# A minibinder on the helical face of ComK

The binder covered a mostly helical surface of the ComK protein from Proteinivoraceae, where aromatic and aliphatic side chains lay among lysines and arginines, bordered by a short stretch of strand. All structures and binding effects described here were computer predictions, not measurements.

Target sequence: MENIEMENLINHLAAIRPIYIEGKGKGCEIYLNDGSIIIDKREASTIVKDLAGYLAVDLGSLKKFCSHRLTAKNSLPLPLTPKLMLVPLRLRKPKVIKDSATGYVNFFSIVNIQQKGRCSHLHLTGDSNIICFQTLKTIQVHLVYSRLIYREWQSVYVNPYVKEVGKELYKTAKLDLIRNIMGEE

Starting binder: SEWEEVFERLKKRYQEGSKDVENFLILMYIKFEFVVFFLNITDEEAEEALAKMAILADKIIENGDITEEEFKEFLKNLSELGEIIDKYIEEEE

Predicted structure:
């Protein structure tokens, strides 16, 4: 049962947004690519740890891989599968200084980003929208760095099934493009 | 081609003042670059299109904008790359 749920998340995860759950403290919203939202009592970082564990990925080693390539040590992207790269972004305004603001968005689920004042609105696959407490420029720089890490990660882990992933990513990108154009009717 | 129609609509939105389409082009450029790598496309025209788009993406990020001429150039290169990718996928079938 749990492995089936993790496999569903791995295939359909769009974002993990940290929230405050009344009466229970900290938790998260899990956004799926179909636009549905699941409330989870675990913190966003726990969900990421569980995803990595399911995929047999050592997060410590992955973070070292990423930090070596970027020379940056904060907000490192987490490529977990060819179709799932988690980009850490500020998705919560903490009510308590110690609380993490960090959520995670699958790069491939980002359809567009719009600046709204000092914040940005992330438009996701499935027509969901999330407020990010970072400027468009800050997010764009972060995405370009994430791109570099993904390219290096690709070159290490390329295998025969990569072509089918490429076809699927292309199809999704085309659909997102068409929907974005038509969605402004 | 369907790419021509899609990019004509994006050009129209840009001309009507919708500057948010520049960020959309950056996202599409990055995704297409990943696709080119996954499909092992080594076509010289694909590499040239990606290089031109990388320069324009850097301009958007640094300056917050590009000229209408540069936007049209971005669209042209993205459209050309899309057609190259389409051709590679069709040939594999």
């Amino acid at each position: 049962m749990e492995n089936i749920e993790m496999e569903n998340l791995i295939n359909h995860l769009a974002a993990i947004r940290p929230i405050y759950i009344e009466g229970k403290g900290k938790g998260c919203e899990i956004y799926l690519n179909d636009g549905s939202i699941i409330i989870d009592k675990r913190e966003a970082s726990t969900i990421v740890k569980d995803l990595a564990g399911y995929l047999a990925v050592d997060l410590g080693s992955l973070k070292k891989f990423c930090s070596h390539r970027l020379t940056a040590k904060n907000s490192l992207p987490l490529p977990l599968t060819p179709k799932l790269m988690l980009v850490p972004l500020r998705l919560r305004k903490p009510k308590v200084i110690k609380d993490s603001a960090t959520g995670y968005v699958n790069f491939f689920s980002i359809v567009n980003i719009q600046q709204k004042g000092r914040c940005s609105h992330l438009h996701l696959t499935g027509d969901s929208n999330i407020i990010c407490f970072q400027t468009l420029k800050t997010i764009q720089v972060h995405l370009v760095y994430s791109r570099l890490i993904y390219r290096e990660w690709q070159s290490v882990y390329v295998n025969p099934y990569v072509k089918e992933v490429g076809k699927e990513l292309y199809k999704t990108a085309k659909l997102d493009l068409i929907r974005n154009i038509m969605g402004e009717e | 081609s369907e790419w021509e129609e899609v990019f004509e609509r994006l050009k129209k939105r840009y001309q009507e003042g919708s500057k948010d389409v520049e960020n959309f082009l950056i996202l599409m450029y990055i995704k297409f670059e990943f696709v080119v790598f996954f499909l092992n496309i080594t076509d010289e025209e694909a590499e040239e299109a990606l290089a031109k788009m990388a320069i324009l993406a850097d301009k958007i990020i640094e300056n917050g904008d590009i000229t209408e001429e540069e936007f049209k150039e971005f669209l042209k290169n993205l459209s050309e790359l899309g057609e190259i990718i389409d051709k590679y996928i069709e040939e594999e079938e």

The binder had 93 residues in four helices, so residues numbered above 100 belong to the target. Each round altered the parent sequence, the best design up to that point.

## Round 1: position 27

In terms of predicted binding, L27->H made the binder inferior to the parent sequence. In helix 2, leucine had rested against the target's I110 and N112, whereas histidine could not be placed reliably. A polar ring probably suited this partly hydrophobic site poorly.

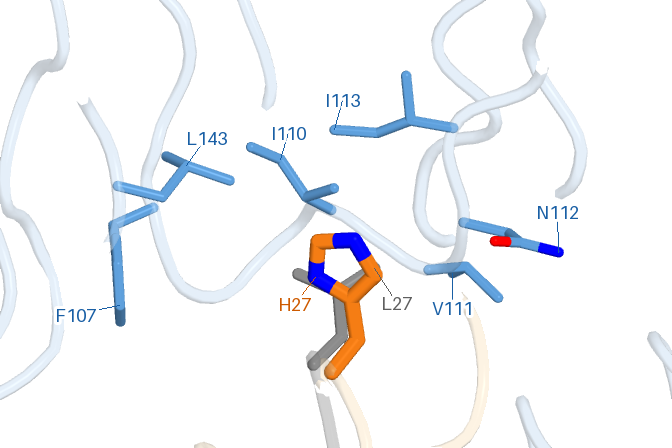
L27->H near target I110, N112 and L143, with the old side chain gray, the new one orange and target residues blue. The close-ups each come from a single predicted structure, whose polar contacts are dashed; the discussion ignores those that don't recur across predictions.

## Round 2: position 34

With F34->I, the binder was predicted to grip the target better, and the substitution was carried forward. The helix 2 phenylalanine had touched target F107, F108, R147, Y150 and R151. Isoleucine kept only F108 and Y150, while the binder's L27 gained L143. The smaller side chain may have let the helix settle more comfortably.

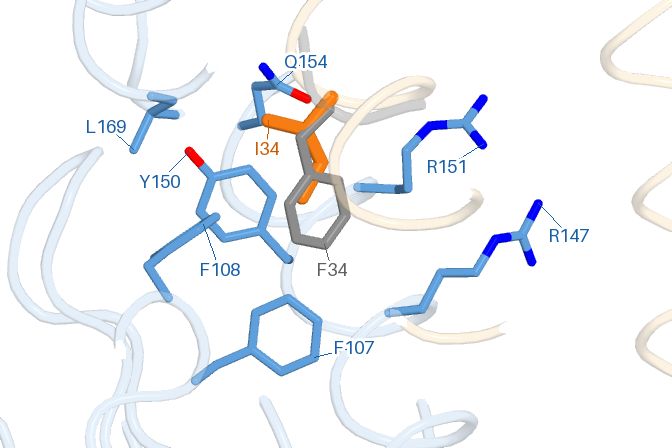
F34->I among target F107, F108, R147 and Y150.

## Round 3: position 31

K31->N compromised predicted affinity. From helix 2, lysine had lain along target F108 and hydrogen-bonded to the backbone of I110. Asparagine touched only A173, apparently too short to supply either interaction.

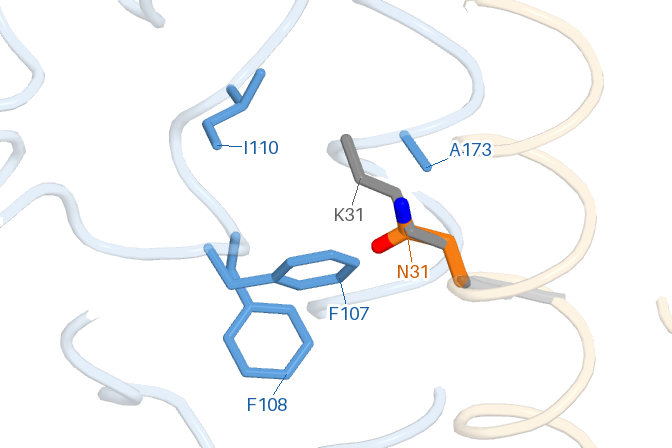
K31->N beside target F108, I110 and A173.

## Round 4: positions 3 and 37

The effect of W3->D and F37->L on computed binding was a reduction. The helix 1 tryptophan had covered target Y170, K174 and L177, while aspartate offered only a salt bridge to K174. In helix 2, residue 37 shifted from Q154 to R151. Losing the broad ring was a plausible cause, though it was not tested alone.

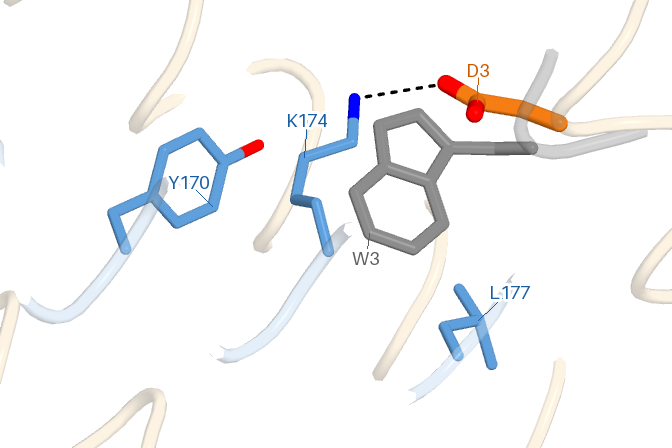
W3->D facing target Y170, K174 and L177.

## Round 5: positions 20 and 89

Together, D20->N and I89->L presumably left the binder inferior to the parent sequence in predicted binding. In helix 2, asparagine stayed against target Q114 but lost aspartate's hydrogen bond to N112. In helix 4, leucine preserved the contacts with K167 and Y170. The lost bond was the more visible change, but either substitution could have been responsible.

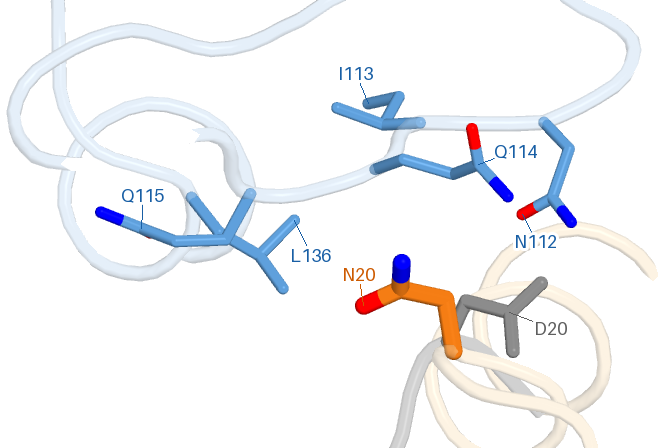
D20->N near target N112 and Q114.

## Round 6: position 62

With E62->W, the modelled grip was about the same, and the parent sequence was retained. The helix 3 glutamate had only grazed target K137, whereas tryptophan lay against K137 and V141. Losses elsewhere, including the hydrogen bond from binder Y29 to R147, may have offset this gain.

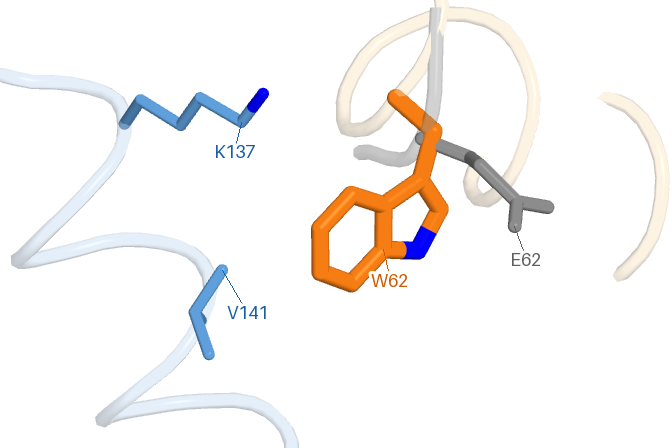
E62->W beside target K137 and V141.

## Round 7: positions 33 and 40

The pair E33->F and N40->T lowered predicted affinity. The helix 2 glutamate had formed salt bridges with target R147 and R151, and phenylalanine touched both without balancing their charge. Loop residue 40, previously without a steady partner, merely brushed K163. The lost charge pairing seemed the likelier cause.

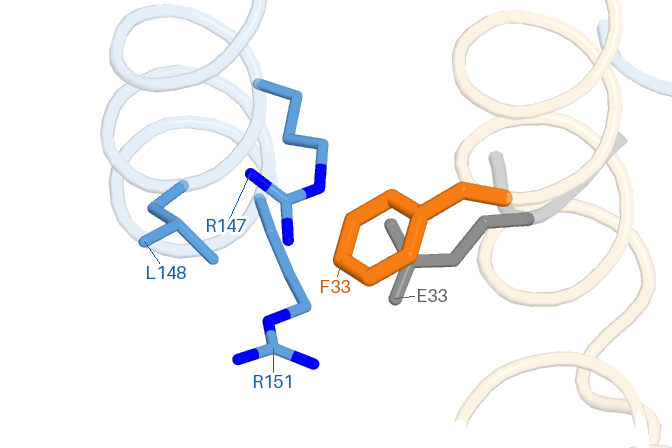
E33->F facing target R147 and R151.

## Round 8: positions 20 and 27

The effect of D20->R and L27->H on computed binding was a large reduction. Arginine kept target Q114 but, like asparagine earlier, lost the hydrogen bond to N112. Histidine now found a place against I110, I113 and L143, setting a polar ring among hydrocarbon side chains. Having already fared worse alone, it probably contributed here too.

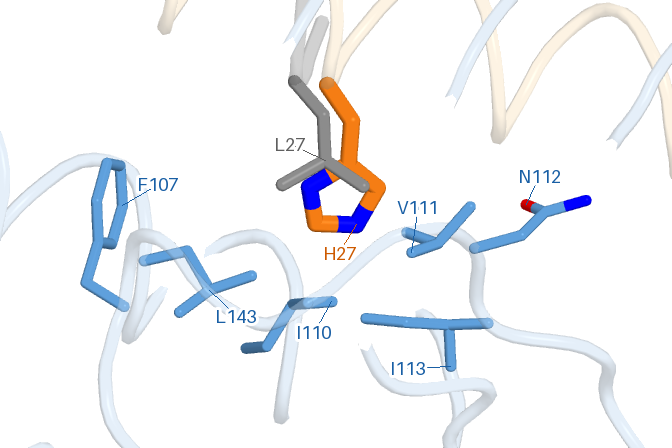
L27->H among target I110, I113 and L143.

## Round 9: positions 5 and 86

E5->L with D86->F made the binder inferior to the parent sequence in predicted binding. Residue 5, in helix 1, touched target M182 before and after. The helix 4 aspartate had hydrogen-bonded to Y170 and paired with K174, whereas phenylalanine only skimmed Y170. The backbone bond from binder G82 to Y170 also vanished, suggesting that this polar network mattered.

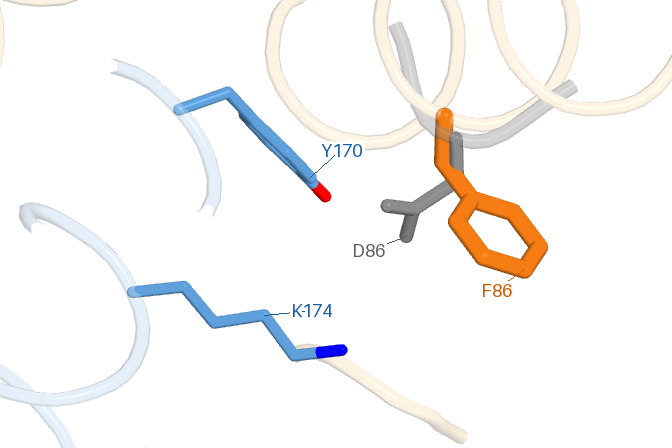
D86->F near target Y170 and K174.

## Round 10: positions 35 and 38

With V35->A and F38->K, the binder was expected to grip the target far worse. Both sat in helix 2. Alanine kept target Y170 but lost L169. Phenylalanine had filled a site formed by target P82, Y150, Q154, V162, V165, G166 and L169. Lysine hydrogen-bonded to Q154 but gave up P82 and L169, and its charge was probably costly in such nonpolar surroundings.

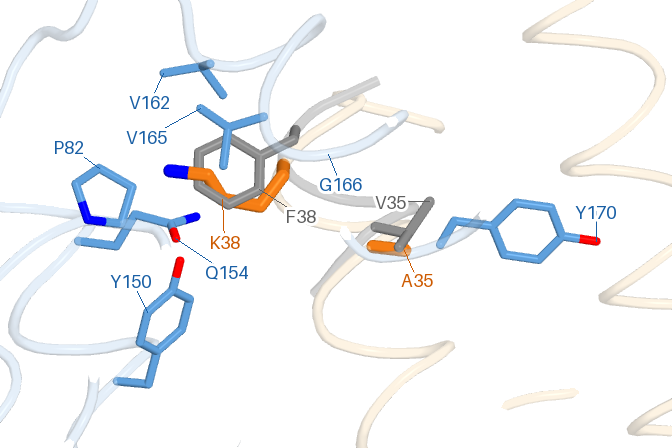
F38->K and V35->A against target Y150, Q154, V165 and Y170.

## Round 11: positions 89 and 92

I89->V and E92->M boosted predicted affinity, and both were carried forward. In helix 4, valine kept isoleucine's contacts with target K167 and Y170. Methionine replaced glutamate's salt bridges to K163 and K167 with nonpolar contact. Lysine's hydrocarbon stem can be a good partner, and exposed salt bridges often contribute little, but neither substitution could be credited alone.

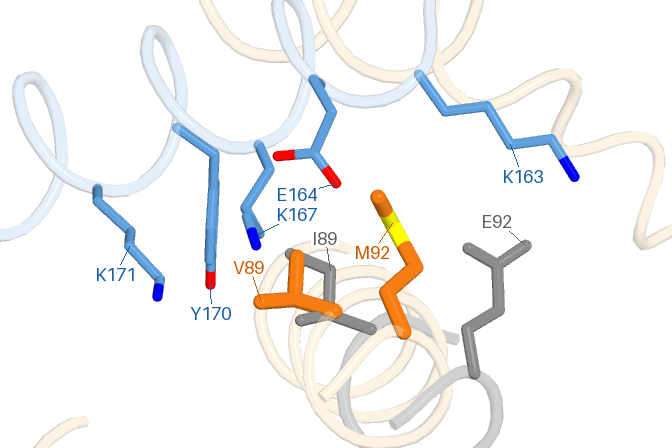
E92->M and I89->V beside target K163, K167 and Y170.

## Round 12: positions 24 and 37

The effect of F24->T and F37->V on computed binding was an improvement, and both helix 2 substitutions entered the parent sequence. Phenylalanine 24 had leaned on target V111, N112 and L177, while threonine hydrogen-bonded to N112. Valine 37 kept Q154 and released P160. Binder N23 also gained a bond to the I113 backbone, so smaller residues may together have improved the fit along the strand.

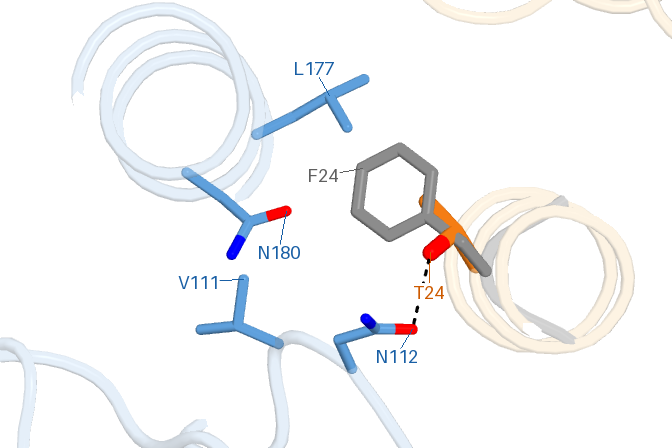
F24->T near target V111, N112 and L177.

## Round 13: positions 38 and 93

In predicted binding, F38->V with E93->H made the binder far inferior to the parent sequence. Valine retained only target Y150 and G166 of phenylalanine's partners, suggesting that hydrophobicity without bulk was insufficient. At the binder's C-terminus, histidine lost glutamate's salt bridge to K171 and scarcely reached K167, which may have added to the cost.

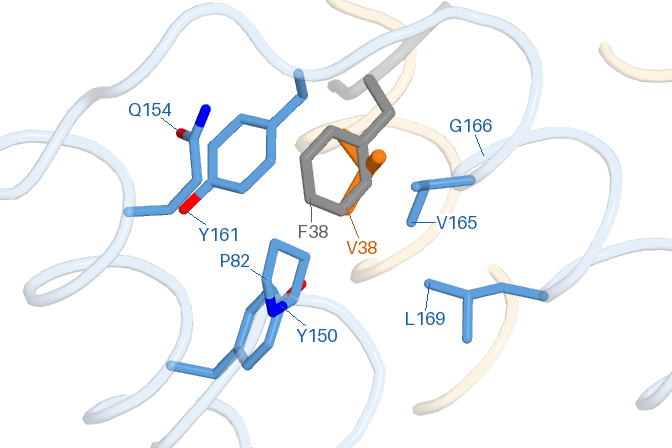
F38->V among target Y150, V165, G166 and L169.

## Round 14: position 80

With E80->I, the modelled grip was far worse. Neither residue at this helix 4 position had a steady target partner, so direct contacts did not explain the result. The loss of binder R13's salt bridge to E184 and N23's bond to I113 hinted at an indirect effect.

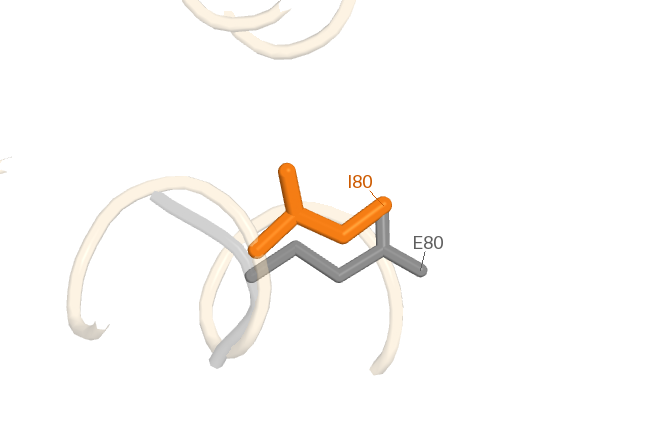
E80->I, with no target residue close enough to be drawn.

## Round 15: positions 10 and 37

L10->N and V37->R compromised predicted affinity. The helix 1 leucine had touched target L177 and I181, and polar asparagine kept only I181. Arginine 37 gave up valine's contact with Q154 and brought a positive charge close to R151. Both changes looked unfavorable, though their shares were unknown.

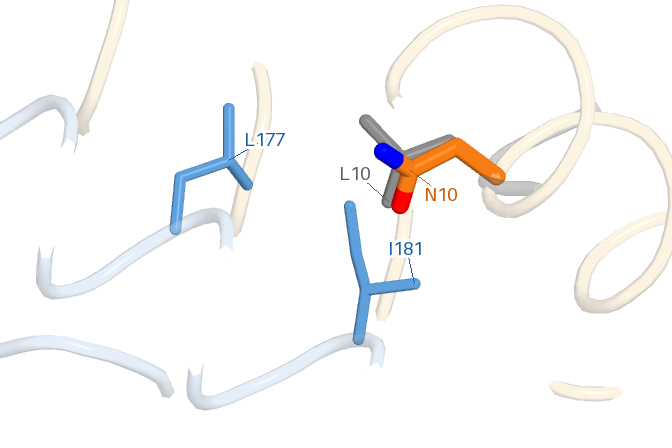
L10->N facing target L177 and I181.

## Round 16: positions 39 and 85

The effect of L39->E and I85->W on computed binding was a large reduction. The helix 2 leucine had rested on target K163 and G166. Glutamate lost K163 and hydrogen-bonded to the backbone of G166 and K167, perhaps too little compensation for shielding a charge from water. In helix 4, tryptophan still touched Y170, although its bulk may have disturbed the fit.

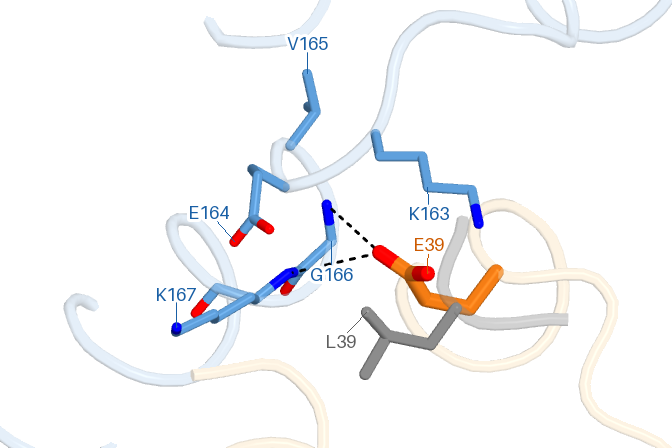
L39->E beside target K163, G166 and K167.

## Round 17: position 6

V6->A left the binder far inferior to the parent sequence in predicted binding. Valine had spanned target L177 and I181, but alanine reached only I181. Binder E2 and R13 also lost contact with K174 and E184, respectively, suggesting that this small truncation loosened much of helix 1.

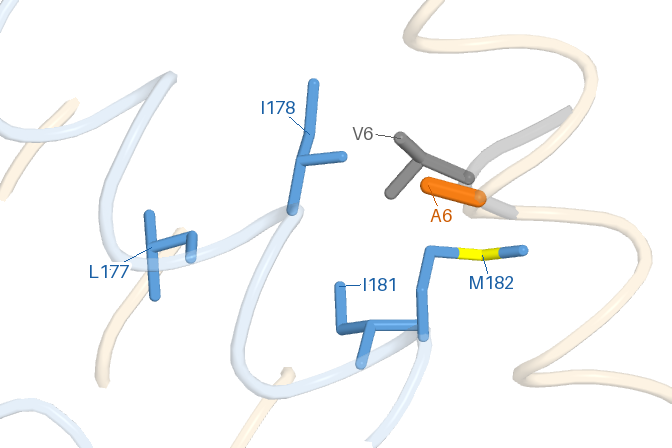
V6->A facing target L177 and I181.

## Round 18: position 13

With R13->L, the binder was predicted to grip the target worse. The helix 1 arginine had touched target I181, hydrogen-bonded to its backbone and formed a salt bridge with E184. Leucine kept only the nonpolar contact with I181. Binder R9 took over the backbone bond, apparently without making up the loss.

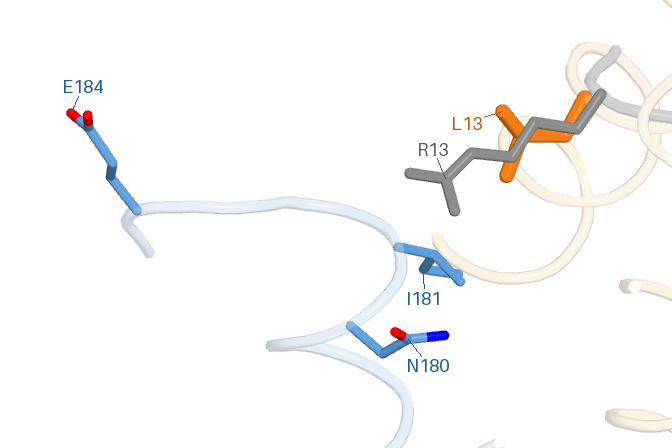
R13->L near target I181 and E184.

## What the target favored

The best design came from round 12 and carried F24->T, F34->I, F37->V, I89->V and E92->M. Its interface was modelled with confidence, and its predicted binding was far better than that of the starting binder.

Final binder: SEWEEVFERLKKRYQEGSKDVENTLILMYIKFEIVVVFLNITDEEAEEALAKMAILADKIIENGDITEEEFKEFLKNLSELGEIIDKYVEEME

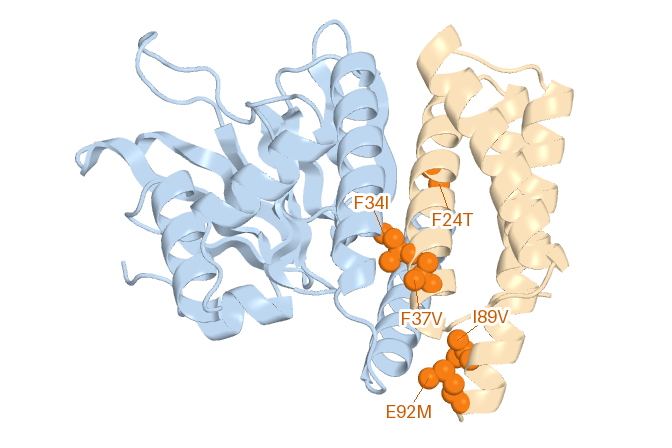
The final complex, with the target pale blue, the binder pale orange and side chains that differ from the start as orange spheres.

The predictions favored a hydrophobic core bordered by matched polar groups. Single substitutions gave the clearest evidence, supporting binder V6 against target L177 and I181, L27 near I110, isoleucine over phenylalanine at 34, a long K31 reaching the I110 backbone, and R13 opposite E184.

Paired substitutions, less decisively, supported large aromatics at binder positions 3 and 38, and aliphatic residues at 10, 35, 39 and 85. They also supported D20 beside target N112, E33 opposite R147 and R151, and D86 beside Y170 and K174. The compact pair T24 and V37 was favored, as was V89 with M92 along the target's K163 to Y170 stretch.

The changes to avoid, by these predictions, were shrinking residues 6 or 38, placing polar groups on hydrophobic patches, removing the charges at 13, 33 or 86, and setting a positive charge near target R151. Extra surface at binder position 62 brought no clear benefit, and E80 was best left alone despite having no steady contact with the target.